# Side-chain replacements in a minibinder against a Cleopatravirinae tail fiber protein

The target was the tail fibers protein from Cleopatravirinae, possibly a single domain of it.

Target sequence: MATDVIKIQANIVSKGDILVYARKKYTIVYTLHFGSTVQLQYDGGYFNFNEGRIVEIVDKRIEMPTIGFPNQIHPVFLPVENNMETLNIQNAIEAQRILLQKLEQMLDLQQLAPTEDGKIAIGNCNIRVDKASIVKAARDEMKVAASKSAELIKKL

Starting binder sequence: SNFSGFDFIFKQRVKKDKKGRKIYFIILETSRGKPTVVAEMEANPNLSDEENERHVQMGSAIIAKYLQ

A model of the two together, with the target as the first chain:
Amino acid sequence: MATDVIKIQANIVSKGDILVYARKKYTIVYTLHFGSTVQLQYDGGYFNFNEGRIVEIVDKRIEMPTIGFPNQIHPVFLPVENNMETLNIQNAIEAQRILLQKLEQMLDLQQLAPTEDGKIAIGNCNIRVDKASIVKAARDEMKVAASKSAELIKKL
Amino acid sequence: SNFSGFDFIFKQRVKKDKKGRKIYFIILETSRGKPTVVAEMEANPNLSDEENERHVQMGSAIIAKYLQ
């Protein structure tokens, strides 16, 4: 009896995916990207992989891939070929999904005071966080996403 | 592709202060900006380096939650 798996690059593994490594299953609870390294965290540990490393996850998408994408950013798999208009529309759709994600990030950041430094307590350690820098970074990335979306829409 | 979903890169650096205490820095890189220190943690001297590094990595994960 074998677990059905798919092979993907480590850099597109998402929270909730189940990594299969050395015949064991690890439910991923967080993903972090450090340069060309992706960290896949599970309850009790983590793996560090090169972003292009091929890994195996449990195949939750055995059925047709044209079903929607639940709030994830990942490549869109469509059965379309070399139609430039179709590719431009697909790219514009993905740009809109990215922009929506950035807006949701800004909404989540509202739970942090915009100018207030927070502390994160982990065991006997305290991490002092610069919330203003995080908020600024999120706004800058949102502006990049908006600019790219506008550029792609102009091609339509 | 500009649709990779990649938003942020977290980096960690460690420095020793004048008294030899390790201070960990969480650095955020964006597609547009220079790397910025967004958090710091003084090492707990009662913990091993491995435990301190694990704690700063968990802190990075918590910060990343607000950016996903």

None of these binders was made or assayed; all structures and binding effects are computed predictions.

## Trial 1

Replacing M with W at binder position 41 and A with F at position 61 gave a poorer predicted binder than the starting design, which remained the reference. M41, in the third strand, had rested against target C125 and I127, while helical A61 had no consistent contact. The variant could not be placed reliably. Either aromatic ring may have been too bulky, but their effects were not separated.

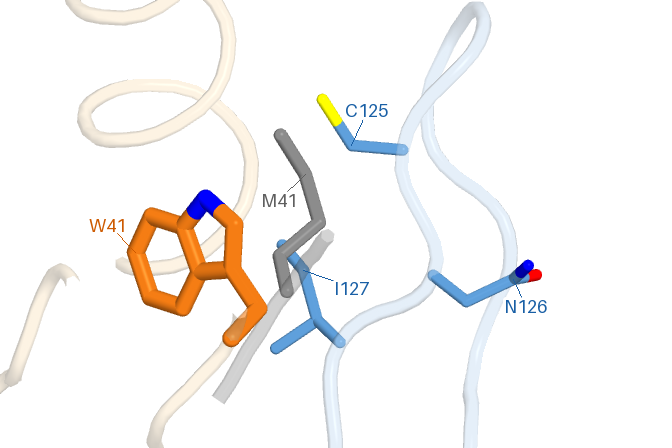
M to W at binder position 41 near target C125, N126 and I127, with the old side chain gray, the new one orange and target residues blue. Dashes in these pictures mark polar contacts in a single prediction; a bond that most other predictions lack is treated as absent in the text.

## Trial 2

With K to H at position 11, the modelled interface improved, and this design became the reference. K11, in the first strand, had made no lasting contact, whereas H11 hydrogen-bonded to the backbone of target G44. The shorter, less flexible histidine probably held a polar group where that backbone could use it.

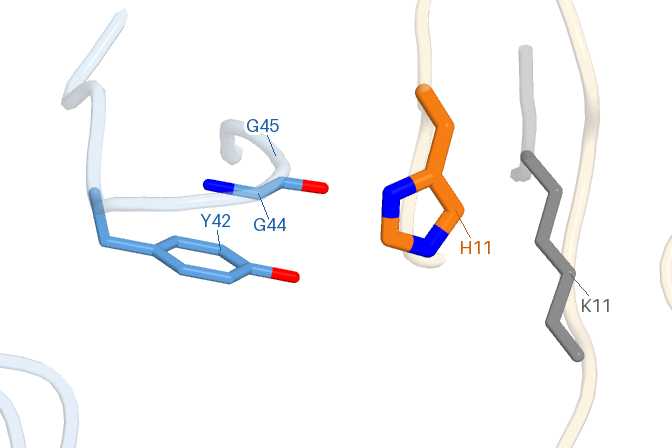
K to H at position 11, with target Y42, G44 and G45.

## Trial 3

S to E at position 1, together with Q to L at position 68, was predicted to bind much worse and was dropped. Of these terminal residues, S1 had no regular partner and Q68 only grazed target F49, N50, Q101 and Q105. No dependable binding mode emerged. Leucine may have suited those largely polar surroundings poorly, though the added charge at position 1 could also have mattered.

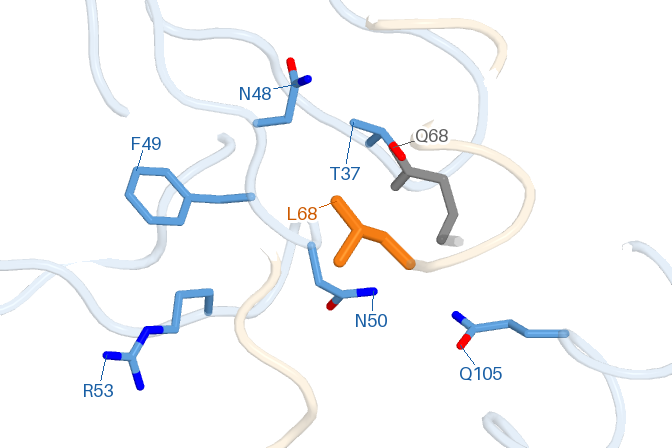
Q to L at position 68, with target T37, N48, F49, N50, R53 and Q105.

## Trial 4

The modelled interface deteriorated sharply with L to Y at position 67, so leucine stayed. At the end of the binder's helix, L67 had packed against target L109 and I134, its backbone hydrogen-bonding to target Q105. The variant's placement was uncertain. A longer ring with a hydroxyl plausibly did not fit this aliphatic patch.

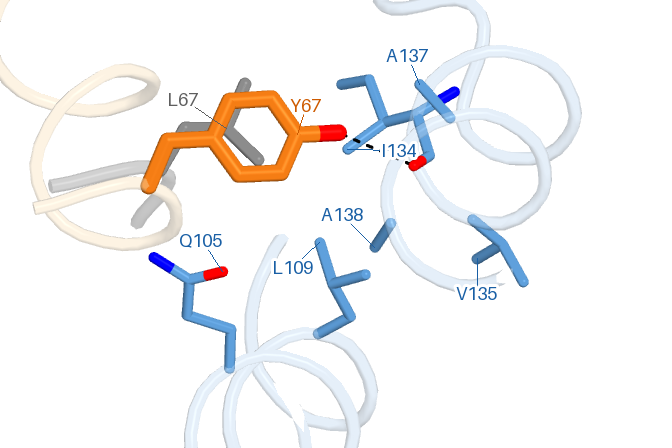
L to Y at position 67, with target Q105, L109, I134, V135, A137 and A138.

## Trial 5

F to V at position 10 made a poorer predicted binder and was not kept. F10, in the first strand, had both packed against target Y46 and formed a backbone-to-backbone hydrogen bond with it. V10 touched target L32 instead, and binder S60 lost its hydrogen bond to target N48. The large ring apparently helped seat the strand for backbone pairing.

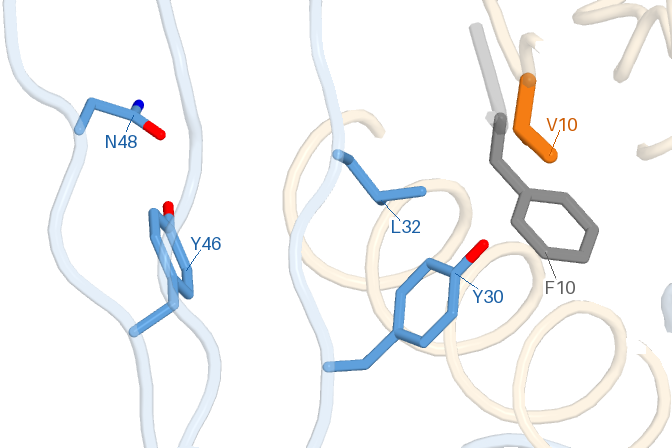
F to V at position 10, with target Y30, L32, Y46 and N48.

## Trial 6

The design with M to Q at position 41 was predicted to bind far worse and was discarded. It had no trustworthy pose. Glutamine is about as long as methionine, so the likely problem was a polar amide against hydrophobic target C125 and I127. Alongside trial 1, this suggested a need for a nonpolar side chain of moderate size.

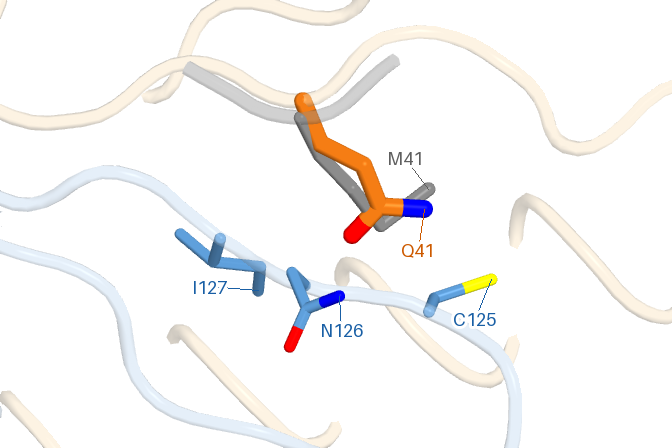
M to Q at position 41, with target C125, N126 and I127.

## Trial 7

F to L at position 8 produced a much poorer predicted binder, leaving the reference unchanged. From its loop, F8 had lain against A137, A138 and E141 on a target helix; the variant's position was unresolved. Alanines leave a shallow surface that a broad, flat ring probably covered better than leucine could.

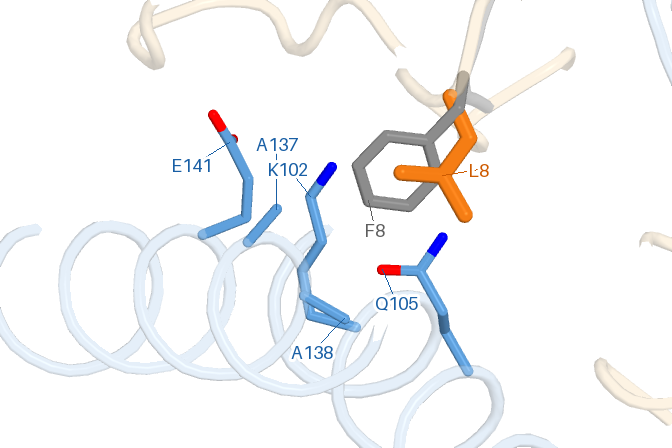
F to L at position 8, with target K102, Q105, A137, A138 and E141.

## Trial 8

After I to N at position 9, the modelled interface deteriorated greatly, and isoleucine was retained. I9 had packed against target F47, and no convincing complex was found with N9. Asparagine is polar and less inclined to form strands, so it may have weakened both the packing and the binder's first strand.

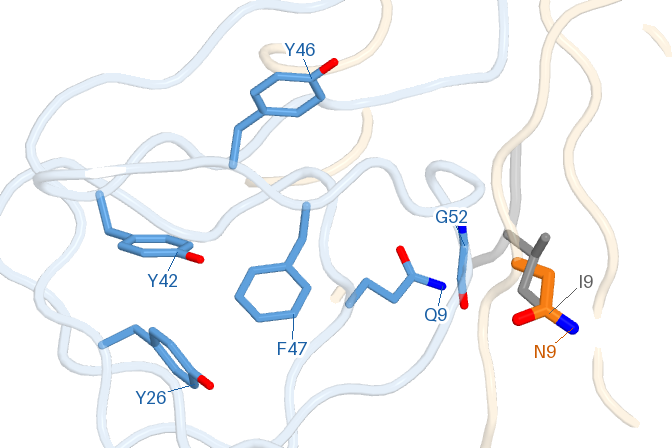
I to N at position 9, with target Q9, Y26, Y42, Y46, F47 and G52.

## Trial 9

Y to T at position 66 was predicted to bind much worse and was set aside. Y66 had reached from the binder's helix across target D108, L109, Q111 and L112. The variant could not be positioned with confidence. Threonine presumably lacked that reach, and its branching near the backbone is also unfavorable in helices.

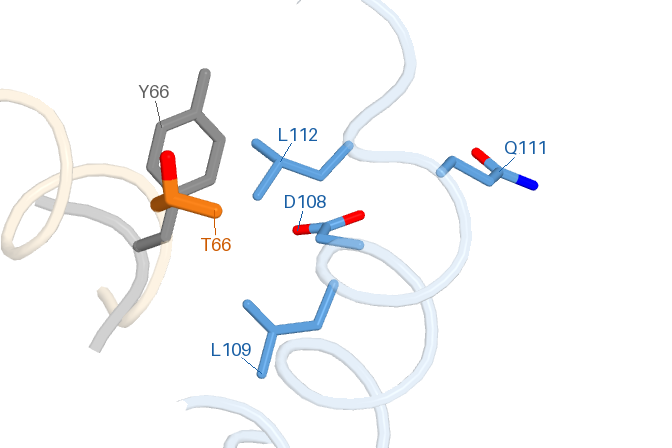
Y to T at position 66, with target D108, L109, Q111 and L112.

## Trial 10

A far poorer predicted binder resulted from L to F at position 47, which was not carried forward. L47, in a loop, had only brushed target C125, and the variant had no reliable pose. So faint a contact did not explain the size of the loss.

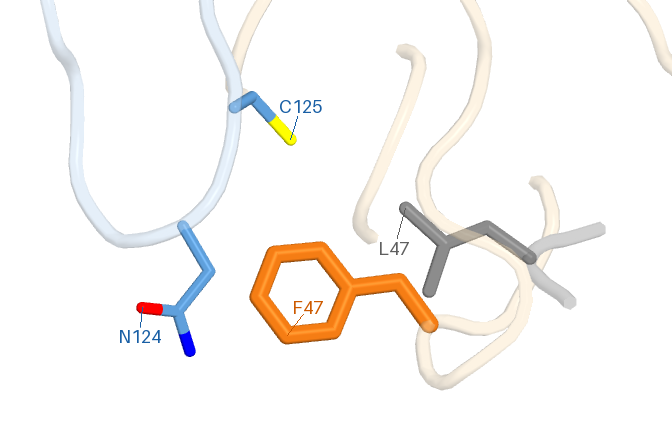
L to F at position 47, with target N124 and C125.

## Trial 11

With A to L at position 64, the design was predicted to bind far worse, so alanine stayed. Helical A64 had sat against target N48, and the variant did not settle into a clear binding mode. Where a methyl group already reached the target, leucine may have pushed the helix away.

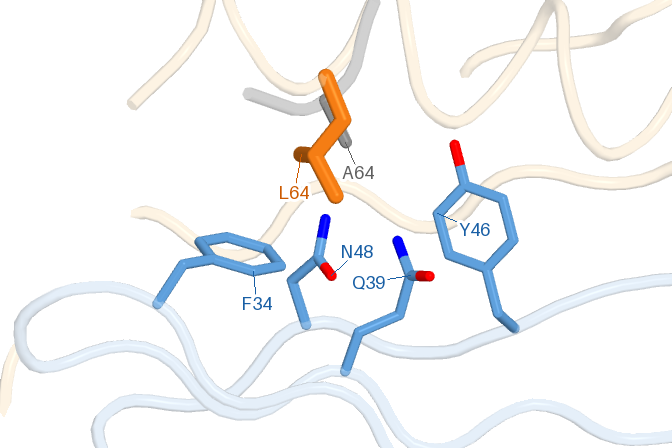
A to L at position 64, with target F34, Q39, Y46 and N48.

## Trial 12

The modelled interface deteriorated severely with G to D at position 59, and the reference stood. G59, in the helix, had lightly touched target I122 and I127; where the variant would sit was unclear. Aspartate likely brought both bulk and an unpaired charge into a tight hydrophobic space.

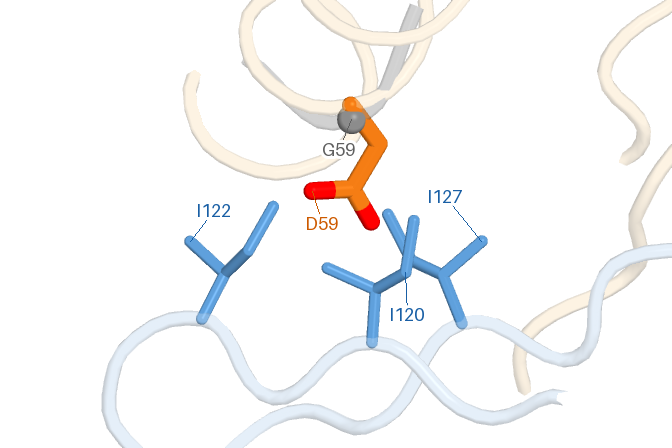
G to D at position 59, with the variant laid onto the earlier design's pose beside target I120, I122 and I127.

## Trial 13

V to K at position 37 gave a better predicted binder, which became the reference. In the third strand, both side chains merely skimmed target D130 and S133. Elsewhere, binder Q57 lost a hydrogen bond to target Q41, and binder I63 left target V129. These contacts did not explain the gain, although lysine might have benefited from the nearby negative charge of target D130.

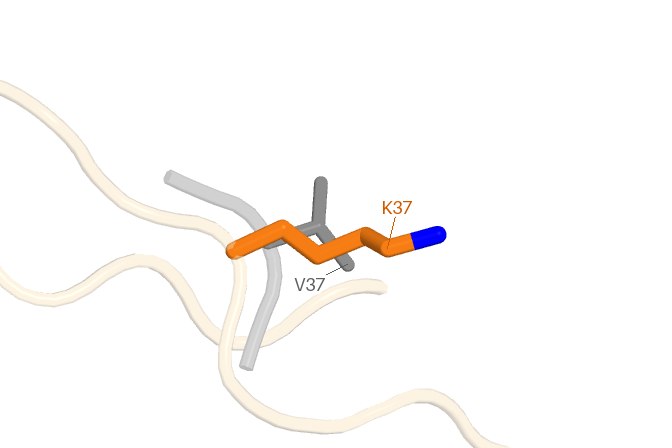
V to K at position 37, with no target residue close enough to be drawn.

## Trial 14

M to K at position 58 was predicted to bind much worse and was dropped. Helical M58 had packed against target F34 and I122, whereas K58 kept only I122. New contacts elsewhere, including a hydrogen bond from binder Q68 to target T37, did not compensate. Lysine's carbon chain could imitate some of methionine's packing, but its charged tip probably suited this nonpolar site badly.

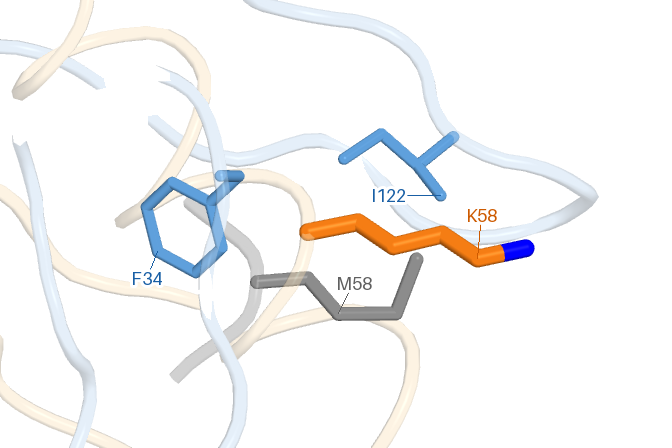
M to K at position 58, with target F34 and I122.

## Trial 15

With T to D at position 30 and K to Q at position 65, the modelled interface improved greatly, and both replacements entered the reference. Helical K65 had lacked a steady partner, while Q65 hydrogen-bonded to target T37. In the second strand, D30 packed against target E141 as T30 had, but brought like charges together, normally a cost.

The binder's N-terminal loop also rearranged its contacts: F3 met target R53, S4 met target Q101, and G5 replaced F6 in a backbone hydrogen bond to target K102. Binder L67 lost its backbone bond to target Q105. The new bond from Q65 was a plausible contributor, but neither replacement was tried alone.

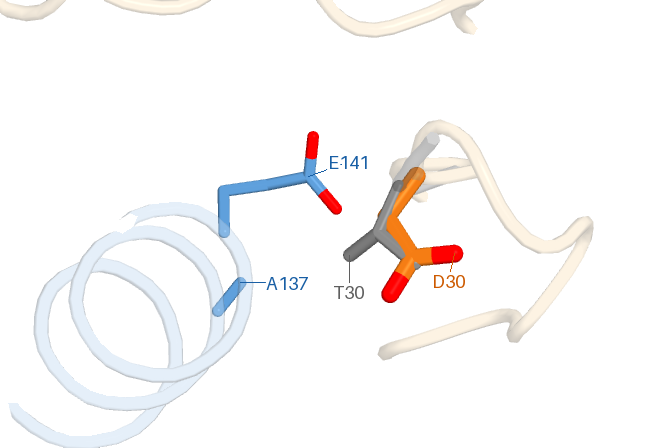
T to D at position 30, with target A137 and E141.

## Trial 16

Combining H to N at position 55 with Y to V at position 66 made a poorer predicted binder, and neither was kept. In the helix, H55 had touched target C125, and N55 touched target I122 as well. Y66 had packed against target L112 and made a backbone hydrogen bond to target Q105; V66 touched only target L109. Binder D7 also lost its hold on target Y21. As in trial 9, a short, branched side chain may have been inadequate at position 66.

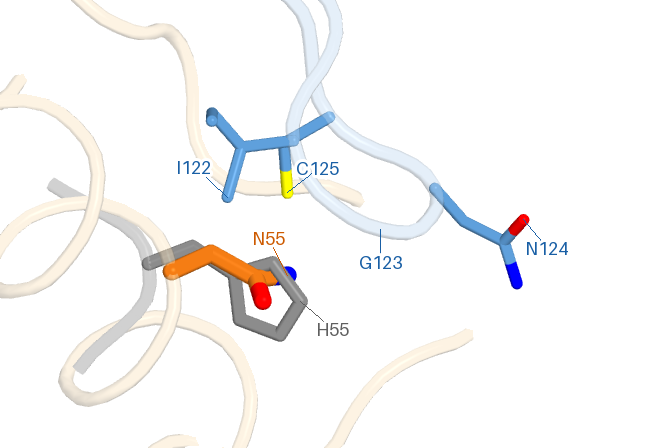
H to N at position 55, with target I122, G123, N124 and C125.

## Trial 17

H to N at position 55 alone left predicted binding about the same, and the reference kept histidine. N55 again added target I122 to the contact with C125, and binder Q57 gained packing against target Y46, without evident benefit. This pointed to valine at position 66 as the cause of the loss in trial 16.

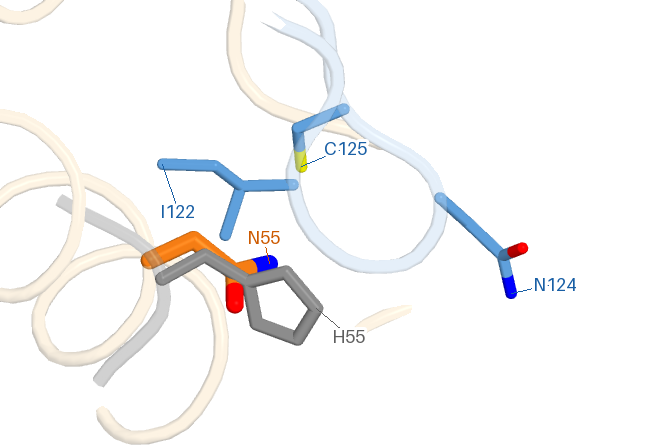
H to N at position 55, with target I122, N124 and C125.

## Trial 18

I to N at position 9, now in the updated reference, was predicted to bind far worse and was discarded. I9 had nestled among target Y26, Y42 and F47. N9 instead lay against target Y21 and F49 and hydrogen-bonded to Y21, which binder D7 no longer contacted. Consistent with trial 8, a polar amide seemed unable to substitute for hydrophobic packing in that aromatic cluster.

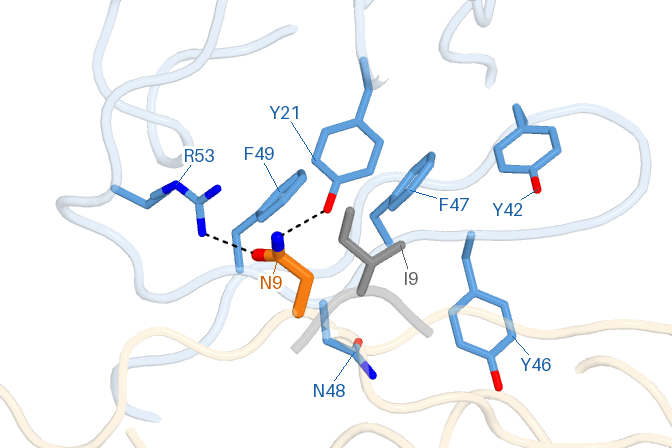
I to N at position 9, with target Y21, Y42, Y46, F47, N48, F49 and R53.

## Trial 19

The modelled interface deteriorated with N to H at position 2, so asparagine stayed. In the N-terminal loop, N2 had grazed target G52, R53 and I54, while H2 had no stable contact. Binder I9 also lost target Y26, hinting at a shift along the chain, though the evidence for a cause was thin.

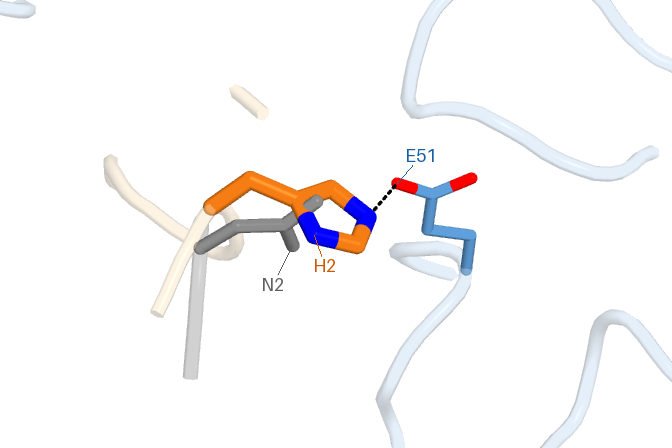
N to H at position 2, with the old binder laid onto the new pose near target E51.

## The final design

The best design came from trial 15 and was predicted to bind far better than the start, with a confidently modelled interface. It carried K to H at position 11, T to D at position 30, V to K at position 37 and K to Q at position 65.

Final binder sequence: SNFSGFDFIFHQRVKKDKKGRKIYFIILEDSRGKPTKVAEMEANPNLSDEENERHVQMGSAIIAQYLQ

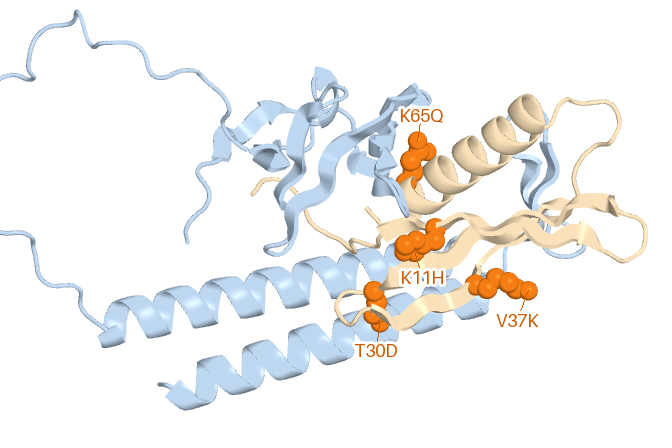
The whole final complex, with the target pale blue, the binder pale orange and side chains that differ from the start as orange spheres.

## What this target wants from a binder

The predictions favored hydrophobic side chains matched to each patch. Binder F8 supplied a ring against the target helix at A137, I9 an aliphatic group among target Y26, Y42 and F47, and F10 a ring against target Y46. Binder M41 and M58 offered flexible nonpolar chains to target C125/I127 and F34/I122, respectively. At the helix end, they favored large Y66 against target L112 and aliphatic L67 against target L109 and I134.

Backbone pairing joined binder F10, V38 and E40 to target Y46, D130 and R128, respectively, though V38 and E40 were never varied. The gains came with polar replacements: H11 bonding to target G44, K37 near target D130, and D30 with Q65 as a pair.

The predictions argued against polar or charged groups at binder positions 9, 41 and 58, smaller side chains at 8, 10 and 66, and larger ones at 47, 59, 64 and 67.